Client: The target is a putative PAS/PAC sensor protein from Synechococcales: MADLDSEKVTIDQLRGTALPFLRADQEGIVVEINEAFQQVYGWLPDDILGRSLGLILPTFFKDAHHLGFSRFRITEGVGSEVLNHPLKLKTVCKDLREVESEHFIVAEREGSTWSFAATLTPLE

The starting nanobody, numbered sequentially along its chain, is: QVQLQESGGGLVQAGGSLRLSCTTSGFTSSIRQFSWFRQAPGEEREFVGAIIRSGAYTDYADSVKGRFTISRDNAKNTFYLQMNSLKTEDTAVYYCAAGRSALLRPERFLDYWGQGTQVTVSS

Backbone model:
């Protein structure tokens, strides 16, 4: 039975997939996207690098995401409920369409700060 | 519970082609990916390729890109691995698998596994 693996997925493992991919710093600023992300959701590097990842979240989820970053930093990642498992969320495209997606979010410590990455798989 | 059964394995000459099938039974709407893995004698099982249930995305190991293609037939509850330009290093037991997450490659996201089918590529 392979469905109970509790090992954490790394950023490099997410980057190594063919799925739409995004990485953000601990303030939620987008620092990396791949070609699949651009093709599916319409965001070009000039549109989104250096900007808040809140641009791709529906307004309802923007506050919850920000609160999640604050809690994560205080606990140093312990007990985060949004990381390391699939989340069904809508992703906002550059043209403002909302696409039902699976977000899989991970975090890794990089020196004194945290780095966050996600795959965003369209489900429709 | 979902069950998977591979078929189509066998002996083929290098440069040849072979098509594997994976038939699903007890399939549920929560399955988000279908994948193929393989294991050569004395090696760890390795990712070969995967397809998202919707068909929107495929991913392949570098060693098989351009030679292998995954596809699905929803009407038959079957997904396939078309293997072209086969090499002796493709010799392995091939496993199909399915998972409830759309995250591709790590085995930990494959919830259901077939029993495997042998593919032998002779020179």
């Amino acid at each position: 039975m392979a469905d109970l693996d509790s090992e954490k997925v790394t950023i490099d493992q997410l980057r190594g997939t063919a799925l739409p991919f995004l990485r953000a710093d601990q303030e939620g600023i987008v620092v990396e996207i791949n070609e699949a992300f651009q093709q599916v959701y319409g965001w070009l590097p000039d549109d989104i690098l250096g900007r808040s990842l809140g641009l791709i979240l529906p307004t309802f989820f923007k506050d919850a995401h920000h609160l999640g970053f604050s809690r994560f930093r205080i606990t140093e990642g312990v007990g985060s409920e949004v990381l390391n498992h699939p989340l069904k969320l809508k992703t906002v495209c550059k043209d403002l369409r909302e696409v039902e997606s699976e977000h899989f979010i991970v975090a890794e410590r990089e020196g004194s700060t945290w780095s966050f990455a996600a795959t965003l798989t369209p489900l429709e | 519970q979902v069950q998977l059964q591979e078929s189509g394995g066998g002996l083929v000459q290098a440069g040849g082609s072979l098509r594997l099938s994976c038939t699903t039974s007890g399939f549920t709407s929560s399955i988000r990916q279908f994948s193929w893995f393989r294991q050569a004698p004395g090696e760890e099982r390795e990712f070969v390729g995967a397809i998202i249930r919707s068909g929107a995305y495929t991913d392949y190991a570098d060693s098989v890109k351009g030679r292998f293609t995954i596809s699905r037939d929803n009407a038959k509850n079957t997904f396939y691995l078309q293997m072209n330009s086969l090499k002796t290093e493709d010799t392995a037991v091939y496993y199909c698998a399915a998972g409830r997450s759309a995250l591709l490659r790590p085995e930990r996201f494959l919830d259901y596994w077939g029993q495997g089918t042998q593919v032998t590529v002779s020179s």

Consultant: The structures and binding effects discussed here all come from prediction rather than measurement.

Client: What does the substitution F109L do in the binder's CDR3?

Consultant: It is predicted to improve binding, and it carries forward. Phenylalanine touches target V9 and F104, whereas leucine keeps only F104, and binder P106 now meets V9. A few contacts elsewhere drop away, so the contacts alone don't explain the gain.

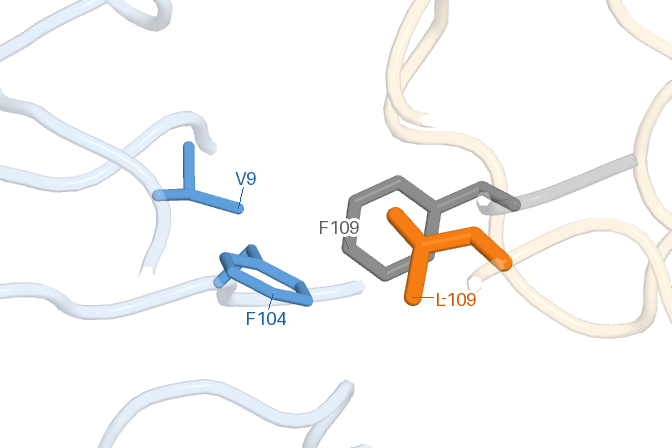
F109L beside target V9 and F104, with the old side chain gray, the new one orange and target residues blue. The close-ups each come from a single predicted structure, whose polar contacts are dashed; the discussion ignores those that don't recur across predictions.

Client: What about adding L104T/P106I in the same loop?

Consultant: The modelled interface improves, so both substitutions join F109L in the best design so far. Binder position 104 only grazes target T17 and L19 with either residue. I106 keeps proline's contact with target V9 and also reaches Q13. That wider packing may help, though this trial cannot separate the two changes.

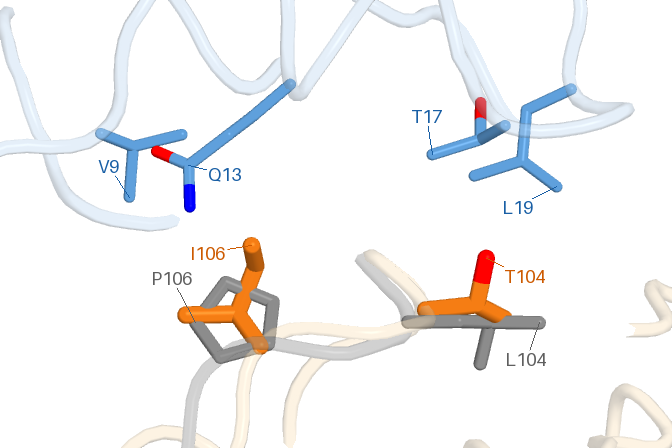
L104T/P106I with target V9, Q13, T17 and L19.

Client: How does S101L fare?

Consultant: It is predicted to impair binding severely. Binder S101 rests against target P86 and hydrogen-bonds to E102. The variant cannot be placed reliably on the target, so its contacts are unknown, but leucine lacks the hydroxyl and may be too bulky here.

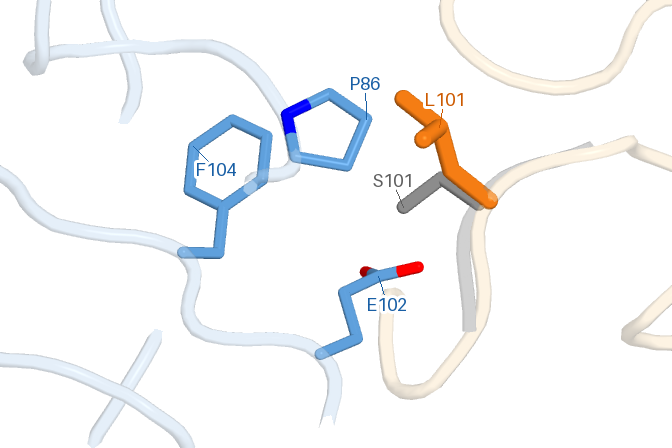
S101L laid onto the earlier design's pose, near target P86, E102 and F104.

Client: And I106V/R108G?

Consultant: Predicted binding is essentially unchanged, and the pair is not kept. Valine holds target V9 but loses Q13, while glycine gives up arginine's packing and hydrogen bond to the backbone of target E7. Those contacts seem dispensable, unless the two changes offset each other.

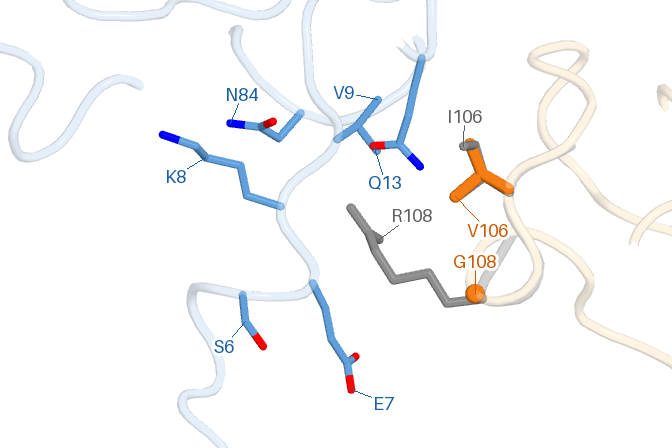
I106V/R108G with target E7, V9, Q13 and nearby residues.

Client: What happens with I52L/I106F, which changes both CDR2 and CDR3?

Consultant: The modelled interface deteriorates sharply. Binder I52 sits against target L19 and T121, which leucine hardly reaches, while F106 still meets target V9 and Q13. Binder R105 also loses its hydrogen bond to the backbone of target G16. Looser packing at 52 is a plausible cause, but either substitution could contribute.

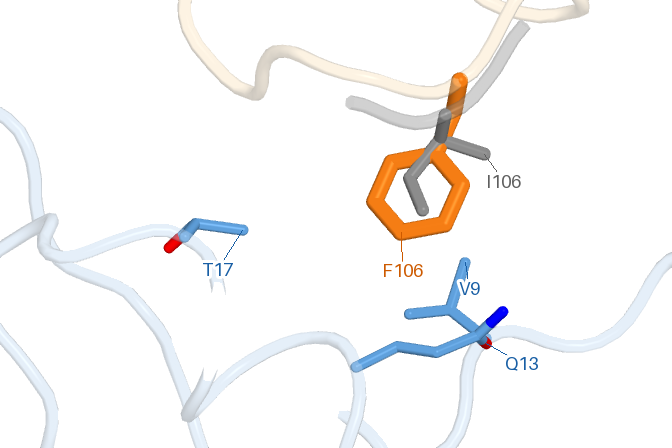
I106F with target V9, Q13 and T17.

Client: What does S101R do?

Consultant: It is predicted to impair binding greatly, and no dependable pose emerges. Arginine might seem a natural partner for the acidic target E102, but serine already hydrogen-bonds to it. As with leucine, the space beside target P86 may be too tight.

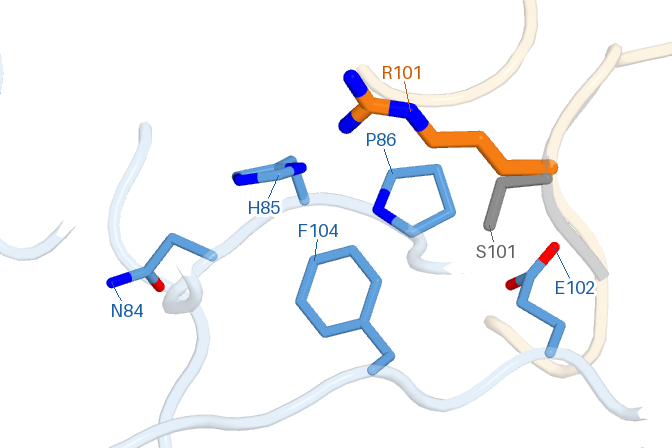
S101R laid onto the earlier design's pose, near target N84, H85, P86, E102 and F104.

Client: How about R108Y?

Consultant: The modelled interface is about as good as before, so R108 stays. Tyrosine preserves the packing and hydrogen bond to target E7 and adds contact with V9. Together with the glycine variant, this suggests a tolerant position.

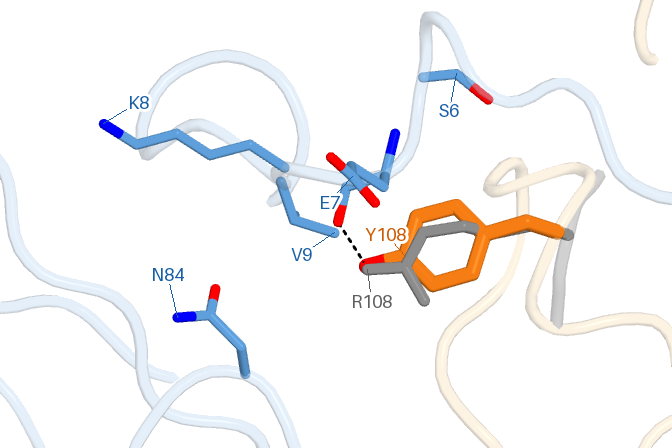
R108Y with target S6, E7, K8, V9 and N84.

Client: What comes of I52T/I106P?

Consultant: This pair is predicted to impair binding. The smaller, more polar threonine loses target T121 and only brushes L19. Restoring proline keeps target V9 but gives up Q13. Both changes thin the packing, so neither can take the blame alone.

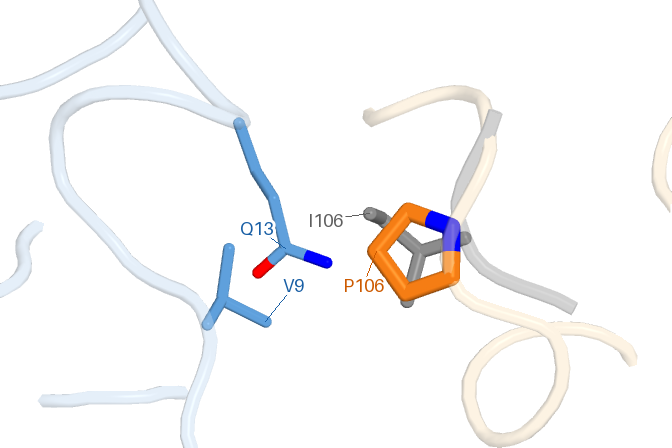
I106P with target V9 and Q13.

Client: And L103I, in CDR3?

Consultant: The modelled interface deteriorates severely. Binder L103 nestles among target V9, L14, F104 and T119 and makes a backbone hydrogen bond with E102. The isoleucine variant has no trustworthy placement. The two residues are the same size, so branching next to the backbone may be what fits poorly.

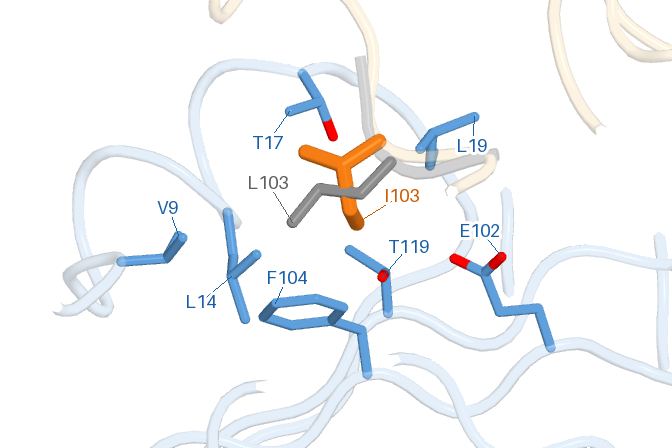
L103I among target residues including V9, L14, E102, F104 and T119.

Client: What is the effect of D59L in CDR2?

Consultant: Predicted binding stays about level, and D59 is retained. Aspartate touches target T17 and A18 and hydrogen-bonds to the A18 backbone. Leucine instead lies against target A18 and L19. Elsewhere, binder S54 gains a hydrogen bond and binder R105 loses one, so the changes may roughly cancel.

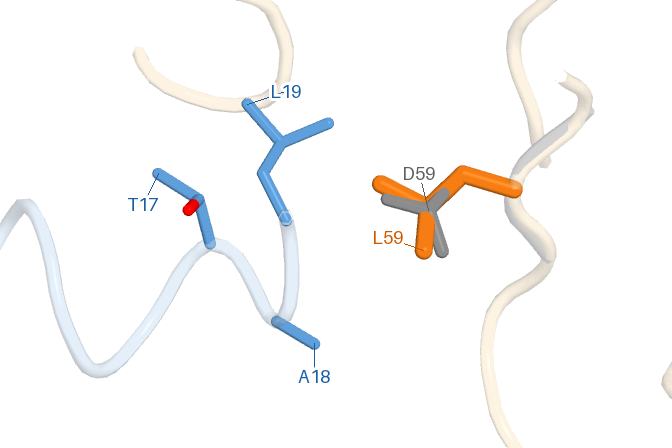
D59L near target T17, A18 and L19, with the old binder laid onto the new pose.

Client: What does I106F do by itself?

Consultant: It is predicted to impair binding, though less than I52L/I106F, which suggests that I52L adds its own penalty. The ring meets target V9 and Q13, as isoleucine does. However, binder R105 stops resting on target G16, and binder R32 approaches the like-charged target K88. The larger side chain may shift the fit unfavorably.

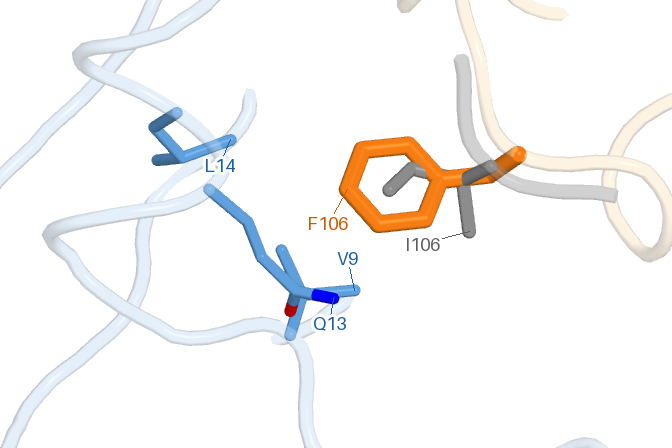
I106F with target V9, Q13 and L14.

Client: How does Y57F fare in CDR2?

Consultant: The modelled interface improves, and F57 becomes part of the best design so far. In the preceding design, tyrosine contacts target V40 and P122. Phenylalanine keeps both and adds L19, P20 and A36. Without the hydroxyl, the ring probably settles more fully into this nonpolar patch.

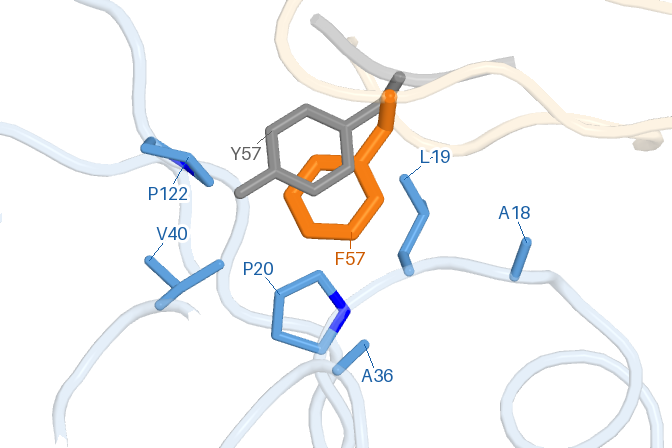
Y57F with target A18, L19, P20, A36, V40 and P122.

Client: From there, what about S101T/L103V?

Consultant: The combination is predicted to impair binding. Threonine touches target P86 and F104 but, despite its hydroxyl, loses the hydrogen bond to E102. Valine keeps target L14 and F104 while losing V9, T119 and the backbone hydrogen bond with E102. Either set of losses could matter.

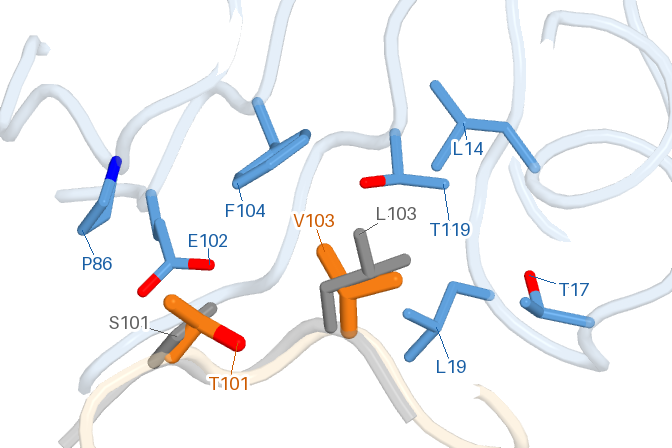
S101T/L103V among target residues including L14, P86, E102, F104 and T119.

Client: And L103V/D111I?

Consultant: The modelled interface deteriorates. Valine again loses target V9, T119 and the backbone hydrogen bond with E102, while binder position 111 makes no lasting target contact with either residue. The shorter side chain at 103 is the likely common cause, although neither trial isolates it.

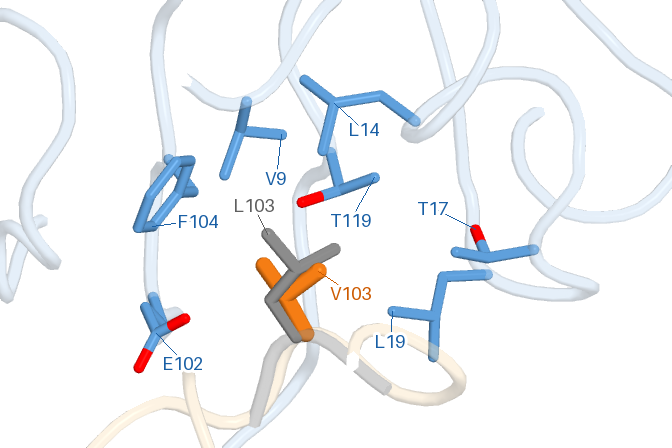
L103V among target residues including V9, L14, E102, F104 and T119.

Client: What happens with I106K?

Consultant: It is predicted to impair binding heavily. Isoleucine lies against target V9 and Q13, whereas the lysine variant's position is too uncertain to assign contacts. A charged, flexible side chain is probably a poor match for the nonpolar V9.

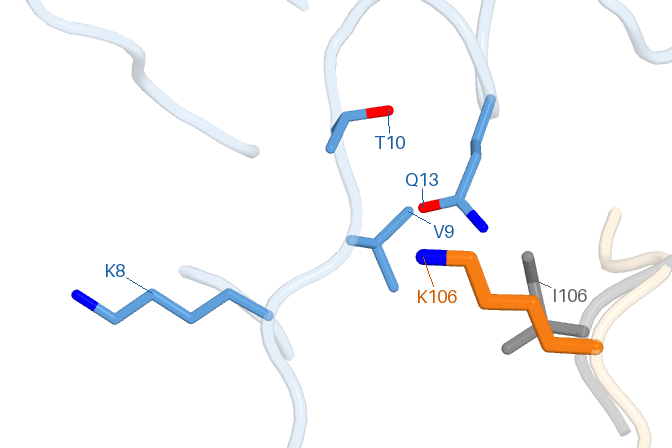
I106K laid onto the earlier design's pose, near target K8, V9, T10 and Q13.

Client: What about I52F?

Consultant: The modelled interface deteriorates greatly. The ring still meets target L19 and T121, but binder F57 loses target L19 and A36, and binder A102 loses its packing against target E102. Extra bulk at 52 may push other binder residues out of place.

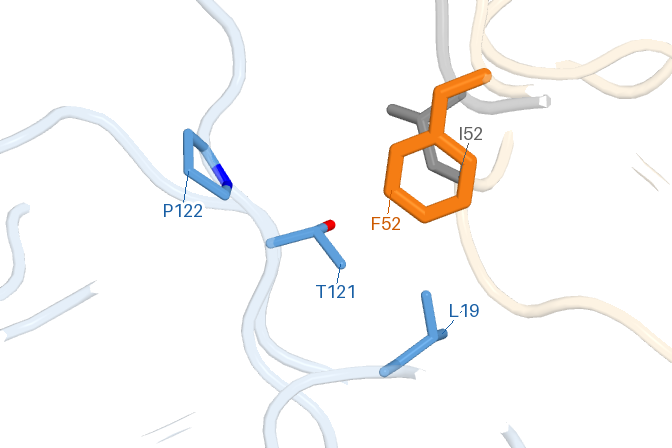
I52F with target L19, T121 and P122.

Client: Which design is best overall?

Consultant: The one carrying Y57F/L104T/P106I/F109L. Its interface is modelled with confidence, and it is predicted to bind far better than the start: QVQLQESGGGLVQAGGSLRLSCTTSGFTSSIRQFSWFRQAPGEEREFVGAIIRSGAFTDYADSVKGRFTISRDNAKNTFYLQMNSLKTEDTAVYYCAAGRSALTRIERLLDYWGQGTQVTVSS

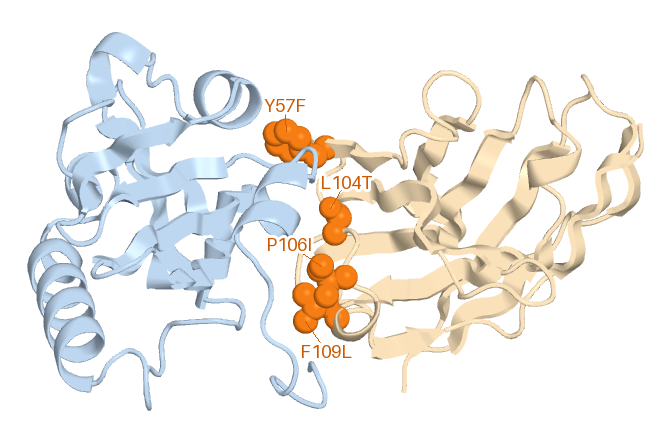
The whole final complex, with the target pale blue, the binder pale orange and the Y57F/L104T/P106I/F109L side chains as orange spheres.

Client: So what does this target want from a binder?

Consultant: The predictions favor closely fitted nonpolar side chains around a polar anchor. That anchor is target E102, which forms a salt bridge with binder R32, a hydrogen bond with S101, and backbone hydrogen bonds with A102 and L103.

In CDR3, they favor a small serine at 101 and leucine at 103, where it reaches target V9, L14, F104 and T119. A medium aliphatic residue such as isoleucine suits 106, against target V9, and leucine is preferred to phenylalanine at 109. In CDR2, they favor isoleucine at 52, against target L19 and T121, and a ring without a hydroxyl at 57, on the patch around target P20 and V40. Binder positions 59 and 108 appear more forgiving.

The predictions argue against large residues at binder position 101, beta-branched ones at 103, lysine or phenylalanine at 106, and changes of size or shape at 52. At these positions, being hydrophobic is not enough, as the side chain also appears to need the shape that fits.